# Substitutions in a helical minibinder against a streptococcal GIY-YIG nuclease

How does a helix hold on to a surface where arginines and lysines lie among tyrosine rings and exposed backbone? Charged groups need partners to repay the cost of shedding water, while rings and nonpolar stretches need neighbours of matching shape. That is the problem at this site on a GIY-YIG nuclease family protein from an unclassified Streptococcus, whose sequence here may be just one domain. All structures and binding outcomes below come from computation, with no laboratory measurement behind them.

Target sequence: MVKETKAYLYVLRCRDNSLYTGYTTNIDRRLKTHQTGKGAKYTKSRLPVELIYWESFDSKSQAMSAESLFKQKTRRQKLDYIASKTASFKD

Starting design: NKKKKKDDDDDKRKRIIIRILNEIFMFLDRLILNAQDEIADIDEELKEEDSKKKKAKKKAIKAILKAIIKILDAMQDILEALIEKVKAQ

Here is the predicted structure of the unmutated complex.
């Protein structure tokens, strides 16, 4: 059986309070890339950035789909979604 | 009122153009980051690869990805200049 590579949807809060959404196969490496200014030009100009949410998926395709759907949300919808996911263990 | 409406229409057009340019810029960011992930995955595979032929193929793919990143980075520089030019109008 071919092992599927886990992939991640992630959300950063930038210095200007804007939200940056992406996907990656390695969240720790990707966060370091952003924080050192070697990744996205968008986040380089808005450092420091804070990882405020991530969610794992069983494949790159699933993470890409989740990222696409998440990007379609308004800022309020994004923050509500994140809040609902971080509060779910209280239920 | 026609002067104010024309100015409002021009401002709306500028916002649409800037939005399009920013969307392309953000798409290029994502492509660059994903290419960097692929390069990192290849580097890990090279640590465990014993075949000289397979190593050479993986190194060739890595070189292509690096060239793609250079092209995308140059495109982003152009987009930044265009965004600033439109904002200055």
């Amino acid at each position: 059986m071919v092992k599927e590579t886990k992939a991640y949807l992630y959300v950063l809060r930038c210095r200007d309070n804007s939200l940056y959404t992406g996907y990656t196969t390695n969240i720790d490496r990707r966060l370091k890339t952003h924080q050192t200014g070697k990744g996205a030009k968008y986040t380089k100009s808005r450092l420091p950035v804070e990882l405020i949410y991530w969610e794992s998926f069983d494949s790159k395709s699933q993470a890409m789909s989740a990222e696409s759907l998440f990007k379609q949300k308004t800022r309020r919808q994004k923050l509500d979604y994140i809040a609902s996911k971080t509060a779910s263990f209280k239920d | 009122n026609k002067k104010k409406k024309k100015d409002d229409d021009d401002d709306k057009r500028k916002r649409i153009i800037i939005r399009i340019l920013n969307e392309i810029f953000m798409f290029l960011d994502r492509l660059i980051l994903n290419a960097q992930d692929e390069i990192a995955d290849i580097d890990e595979e090279l640590k465990e690869e014993d075949s000289k032929k397979k190593k050479a193929k993986k190194k060739a793919i890595k070189a292509i990805l690096k060239a793609i990143i250079k092209i995308l980075d140059a495109m982003q520089d152009i987009l930044e200049a265009l965004i600033e030019k439109v904002k200055a109008q």

The binder has 89 residues and meets the target with two helices. Each candidate is made from the running best and compared with it. Target residues are always identified as such, and all others belong to the binder.

## 1. F25L and D29N

On the first helix, F25 rests against target K41, while D29 touches target A40 and hydrogen-bonds to the backbone of target K41 and Y42. The pair of substitutions is predicted to weaken binding. No reliable pose emerges. Asparagine may accept backbone hydrogen bonds less well than a carboxylate, though the lost phenyl ring could also matter.

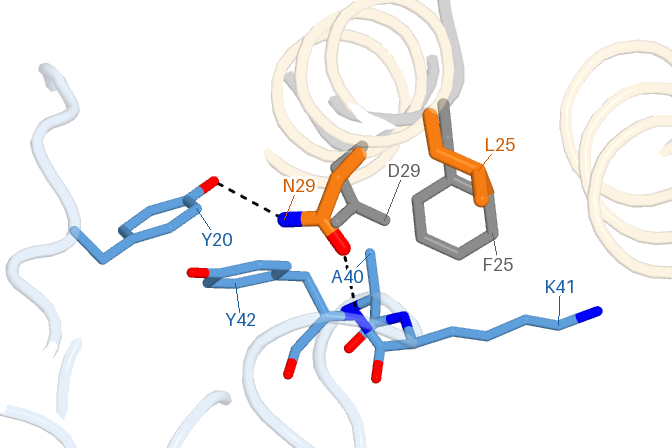
D29N and F25L near target Y20, A40, K41 and Y42, with old side chains in gray, new ones in orange and target residues in blue. Each close-up shows one of several predicted models, with close polar atoms joined by dashes; some don't hold up in repeat predictions, and the text doesn't count them.

## 2. Q36Y and D37E

Q36 hydrogen-bonds to the backbone of target K38. Its neighbour D37 hydrogen-bonds to target T24 and forms salt bridges with target R29 and R30. Computed binding goes down, and the binder's placement is uncertain. Glutamate keeps the charge but extends it by one carbon, perhaps too far for these partners. The bulky tyrosine is another possible cause.

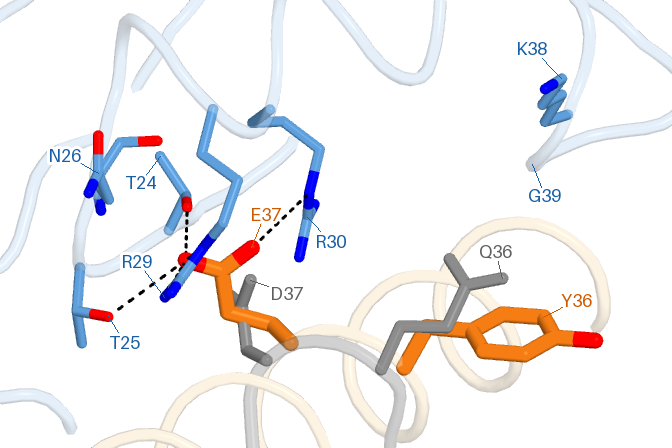
D37E and Q36Y beside target T24, R29, R30 and K38.

## 3. D29V and R30N

D29 anchors the target backbone, and binder R30 pairs with target E67 while lying near the like charge of target K71. These substitutions are predicted to destabilize the complex. Without a dependable pose, the reason is an inference: valine cannot make the side-chain hydrogen bonds of D29. The effect of R30N cannot be separated out.

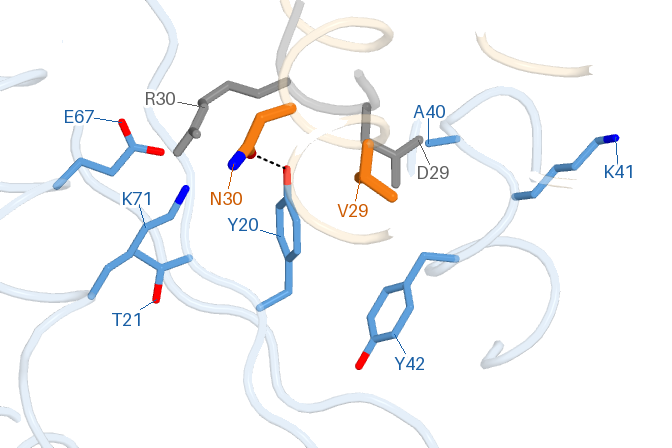
D29V and R30N with target A40, K41, Y42, E67 and K71.

## 4. D29N and D37Y

Both aspartates have polar partners, D29 in the backbone of target K41 and Y42, and D37 in target T24, R29 and R30. The modelled interaction gets much weaker, with no convincing arrangement of the chains. Removing both carboxylates plausibly loosens the helix at two points along a positively charged surface.

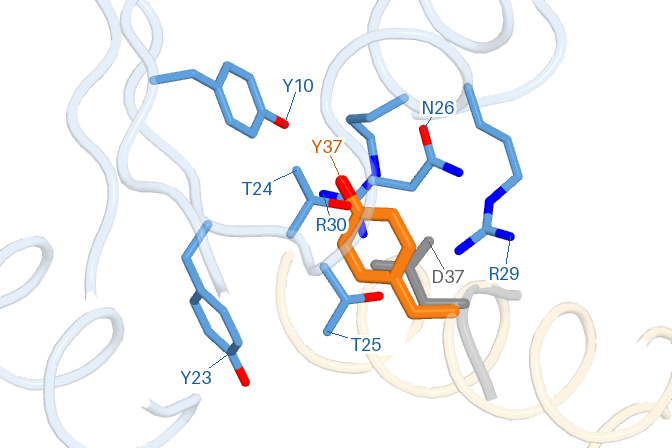
D37Y, overlaid on the earlier design's pose, among target Y23, T24, R29 and R30.

## 5. M26L and D37Y

M26 lies against the rings of target Y20 and Y42, and D37 faces the target's arginine pair. The combination is predicted to be strongly deleterious, and its pose is unresolved. Both candidates with D37Y fall sharply, which suggests that a phenol cannot replace this charge. Branched leucine may also fit the rings less well than flexible methionine.

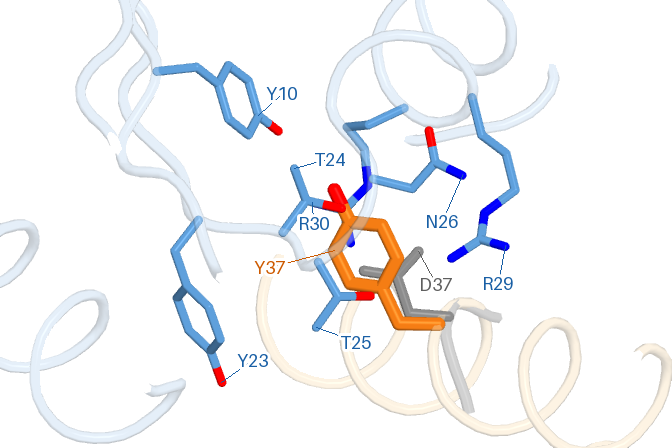
D37Y, placed on the earlier design's pose, near target Y10, T24, R29 and R30.

## 6. D29Y, N34G and Q36S

All three original residues make hydrogen bonds: D29 and Q36 to the target backbone, and N34 to target Y23, which it also leans against. Computed binding drops steeply. No trustworthy structure is available, but tyrosine may crowd the backbone site, and glycine removes the side chain facing target Y23 while making the helix more flexible.

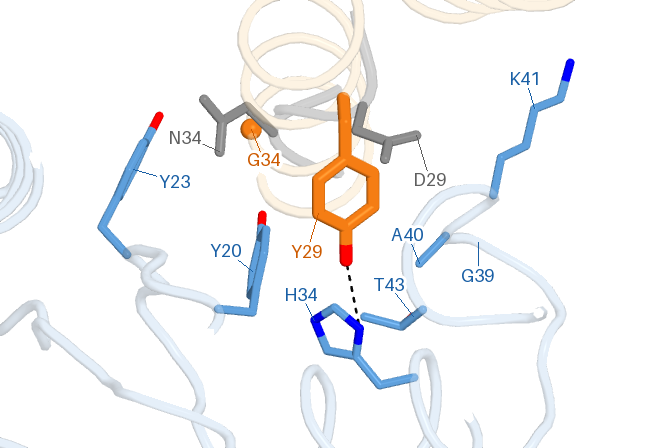
D29Y and N34G near target Y20, Y23, A40 and K41.

## 7. Q36N and A40M

Q36 reaches the backbone of target K38, and binder A40 sits against target R29. The change is predicted to be neutral, so the starting design remains the running best.

The shorter N36 only grazes target K38 and G39, while M40 keeps the contact with target R29. N34 gains a hydrogen bond to target R30 but loses its packing with target Y23, and L33 loses a backbone hydrogen bond to target R30. The hydrogen bond from Q36 appears dispensable.

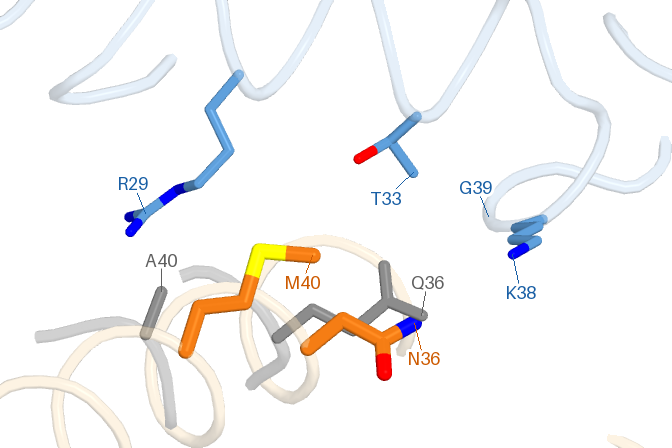
Q36N and A40M beside target R29, T33, K38 and G39.

## 8. D37R and Q76W

D37 bridges target R29 and R30, and Q76, on the second helix, rests against target K41. This candidate is predicted to destabilize the complex severely. The chains find no settled pose. An arginine facing two target arginines probably turns attraction into repulsion, and tryptophan may add crowding.

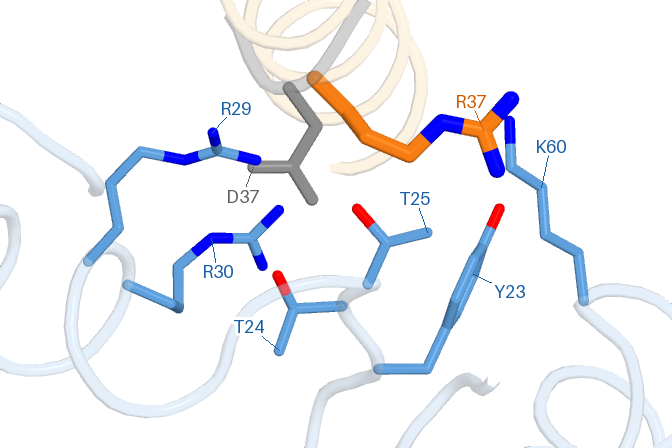
D37R, superimposed on the earlier design's pose, with target T24, R29, R30 and K60.

## 9. E38L, D41K and D77G

Each of these acids forms a salt bridge: E38 with target K60, D41 with target R29, and D77 with target K41. The modelled interaction gets weaker, and the binding geometry is unclear. Losing three acids and adding a lysine likely spoils the charge match, although no single bridge is shown to be essential.

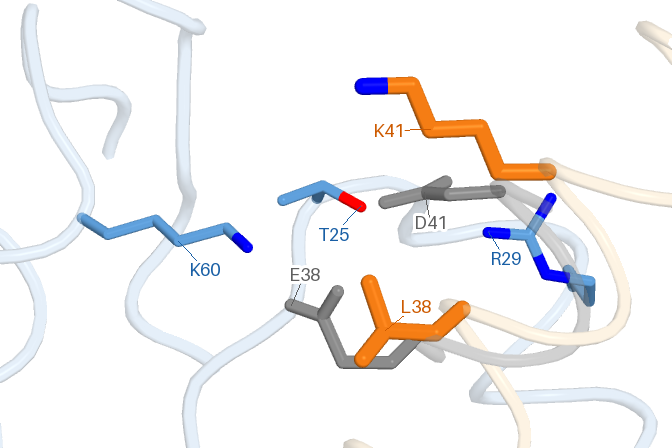
D41K and E38L near target T25, R29 and K60.

## 10. L33M, E38D and D73A

L33 nestles among target Y20, R30, H34, G39 and A40, and E38 pairs with target K60. D73 holds target K41 through a salt bridge and a backbone hydrogen bond. Computed binding is essentially unchanged, and the substitutions are not kept.

M33 retains these neighbours except target Y20, and D38 still reaches target K60. A73 keeps the backbone hydrogen bond without the salt bridge, perhaps tolerably because D77 also pairs with that lysine.

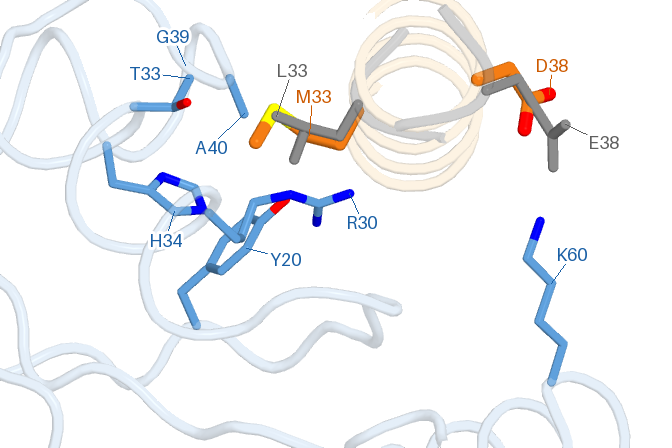
L33M and E38D with target Y20, R30, H34, G39, A40 and K60.

## 11. D8T and D37E

D8 has no lasting contact with the target, whereas D37 engages target T24, R29 and R30. The pair is predicted to weaken binding, and no reliable pose results. An indirect effect of D8T is possible, but D37E is shared with candidate 2, suggesting that side-chain length matters here as well as charge.

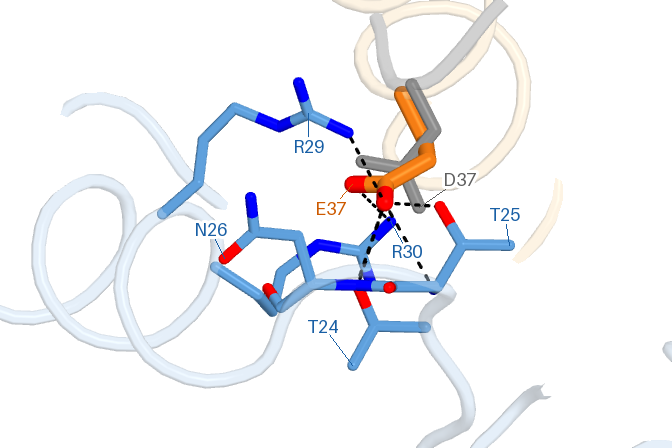
D37E next to target T24, R29 and R30.

## 12. F25I, N34H and Q76G

F25 and Q76 both lie against target K41, and N34 touches and hydrogen-bonds to target Y23. Computed binding goes up sharply, making this the running best.

I25 contacts both target K41 and Y42, H34 rests on target Y23 without the hydrogen bond, and G76 hardly meets the lysine. Elsewhere, N22 gains contact with target Y42, and I32 with target G39. L33 and Q36 lose their respective links to target G39 and K38, and D41 switches from target R29 to target K60. Less bulk around target K41 may let the helices settle closer, but no one substitution can take the credit.

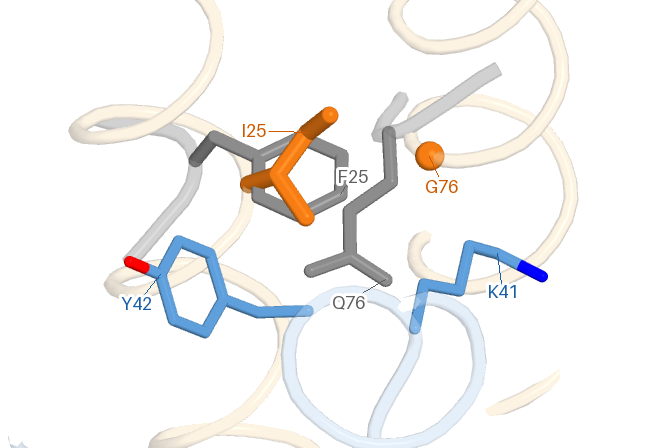
F25I and Q76G around target K41 and Y42.

## 13. I32V and A40K

In the running best, I32 touches target G39, and binder A40 only skims target R29. The substitutions are predicted to strengthen binding, and both are carried forward.

V32 keeps its contact, and K40 lies along target R29, where its long hydrocarbon stem may offset the like charge. However, L33 loses its backbone hydrogen bond to target R30, D37 its hydrogen bond to target T24, and D41 its bridge to target K60. The contacts therefore do not fully explain the gain.

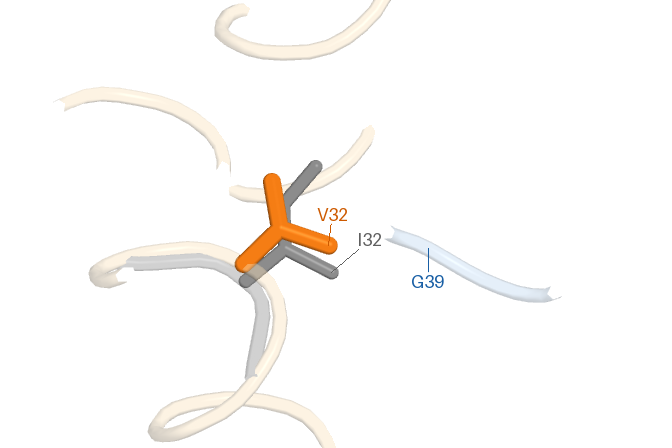
I32V beside target G39.

## 14. N22Y and D73E

N22 touches target Y42 and hydrogen-bonds to target R46, while D73 pairs with target K41. Together the changes are predicted to be highly deleterious.

Y22 merely brushes target R46, and E73 scarcely reaches target K41. H34 gains a hydrogen bond to target Y23, but I25 leaves target K41 and Y42, and L33 leaves target A40. Since candidate 10 tolerates losing the D73 salt bridge, added bulk displacing the helix seems the likelier explanation.

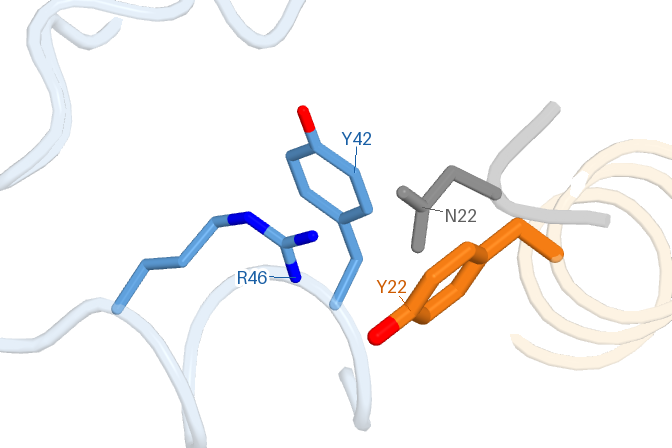
N22Y near target Y42 and R46.

## 15. R30G and Q36I

Binder R30 lies between its salt-bridge partner, target E67, and the like-charged target K71. Q36 by now only grazes target T33, K38 and G39. The pair is predicted to stabilize the complex and becomes the running best.

G30 is in faint contact with target Y20, as is I36 with target K38 and G39. The gains lie elsewhere: D29 meets target Y20, L33 meets target T33, and H34 hydrogen-bonds to target R30. Removing the arginine may relieve repulsion and crowding, though I36 could contribute too. Candidate 3 also removes it, but there the loss of D29 may mask any benefit.

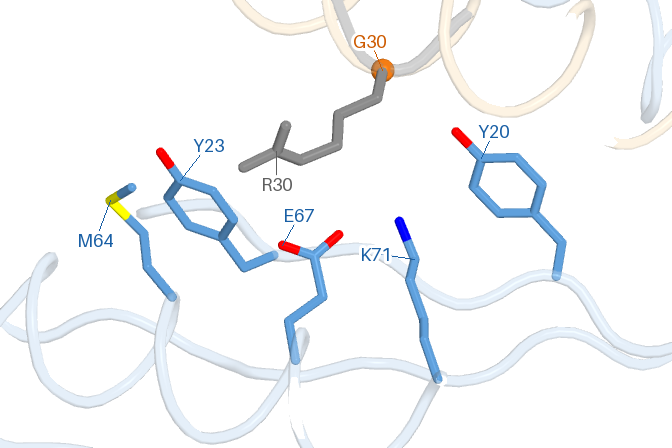
R30G with target Y20, Y23, M64, E67 and K71.

## 16. M26R, K40L and G76W

M26 spans target Y20 and Y42, K40 lies along target R29 and now hydrogen-bonds to target T33, and G76 hardly touches target K41. The modelled interaction becomes far weaker.

R26 touches and hydrogen-bonds to target Y42 but gives up target Y20. L40 stays against target R29 without the bond to target T33, and D37 loses its packing with that arginine. W76 covers target G39, A40 and K41, and L33 gains target Y20 and H34. The extra contacts apparently cannot compensate, possibly because R26 puts a charge in an aromatic patch.

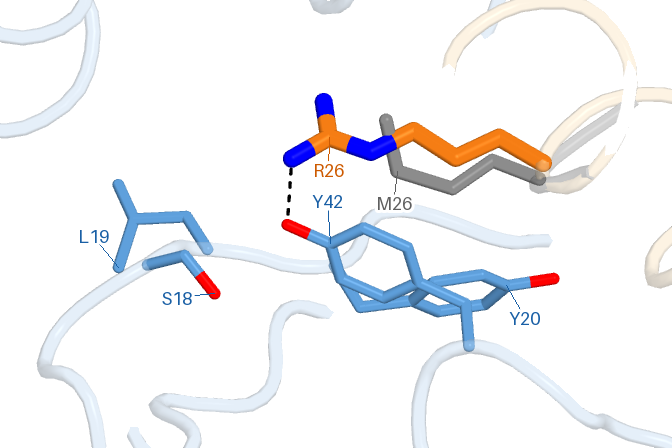
M26R near target L19, Y20 and Y42.

## 17. K6P, K54S and D73S

Neither K6 nor K54 contacts the target steadily, while D73 forms a salt bridge with target K41. Computed binding falls a long way, with no credible pose. Proline can disrupt a helix, and serine favors one only weakly. Given the neutral candidate containing D73A, a disturbed fold may matter more than the missing bridge.

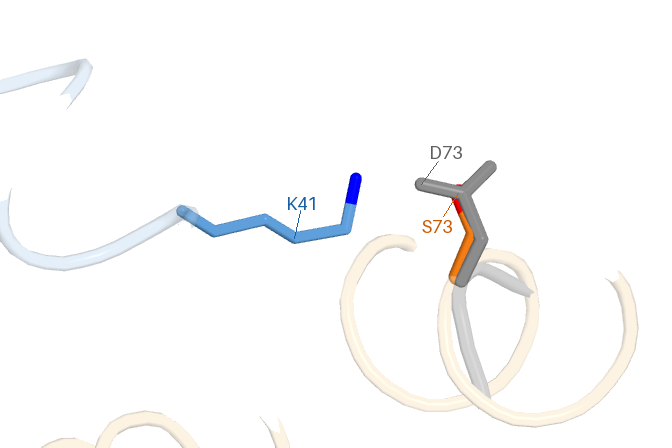
D73S, laid over the earlier design's pose, beside target K41.

## 18. M26H and K40E

M26 contacts the rings of target Y20 and Y42, and K40 contacts target R29 and T33. These substitutions are predicted to weaken binding greatly.

H26 keeps target Y20 and hydrogen-bonds to the backbone of target T21, but loses target Y42. E40 forms a salt bridge with target R29 and drops the bond to target T33. As in candidate 16, position 26 no longer spans both rings and position 40 loses its hydrogen bond, so either loss could be responsible.

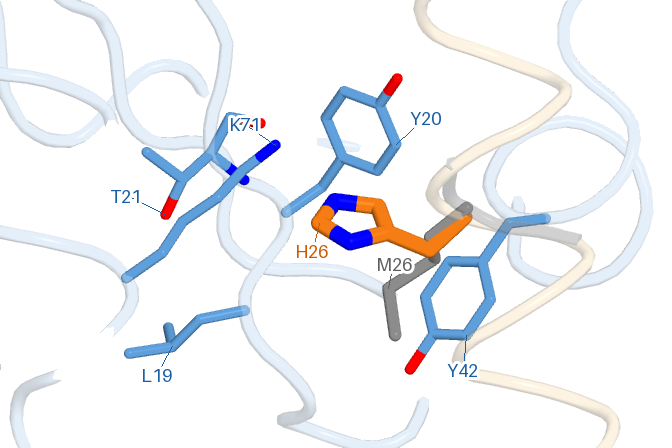
M26H among target Y20, T21, Y42 and K71.

## What this target wants from a binder

The overall best is candidate 15, carrying F25I, R30G, I32V, N34H, Q36I, A40K and Q76G. Its interface is modelled with confidence, and its predicted binding is far stronger than that of the starting design.

Final design: NKKKKKDDDDDKRKRIIIRILNEIIMFLDGLVLHAIDEIKDIDEELKEEDSKKKKAKKKAIKAILKAIIKILDAMGDILEALIEKVKAQ

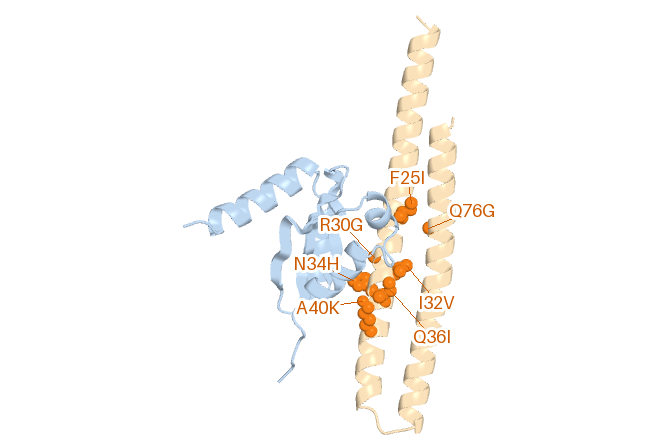
The whole final complex, with the target in pale blue, the binder in pale orange and side chains that differ from the start as orange spheres.

The predictions favor two aspartate anchors on the first helix: D29 against the backbone of target K41 and Y42, and D37 against target T24, R29 and R30. Every candidate that replaces either fares worse, although always alongside other changes. D41 adds a salt bridge to target R29, and D73 and D77 pair with target K41.

Around these charges, the models favor moderately sized nonpolar side chains: I25 against target K41 and Y42, M26 across target Y20 and Y42, V32 at target G39, and leucine or methionine at 33. A compact N22 sits beside target Y42, H34 engages target Y23 and R30, and K40 reaches target R29 and T33. Glycine at 30 and 76 accompanies predicted gains, suggesting that these positions benefit from leaving room.

The predictions argue against lengthening or reversing the charge at 37, removing several acids at once, placing polar groups at 26, adding large rings at 22 or 76, and putting proline in the helix. A new salt bridge or a wider contact does not by itself raise computed binding, which seems to depend more on keeping the two anchors and the nearby packing in place.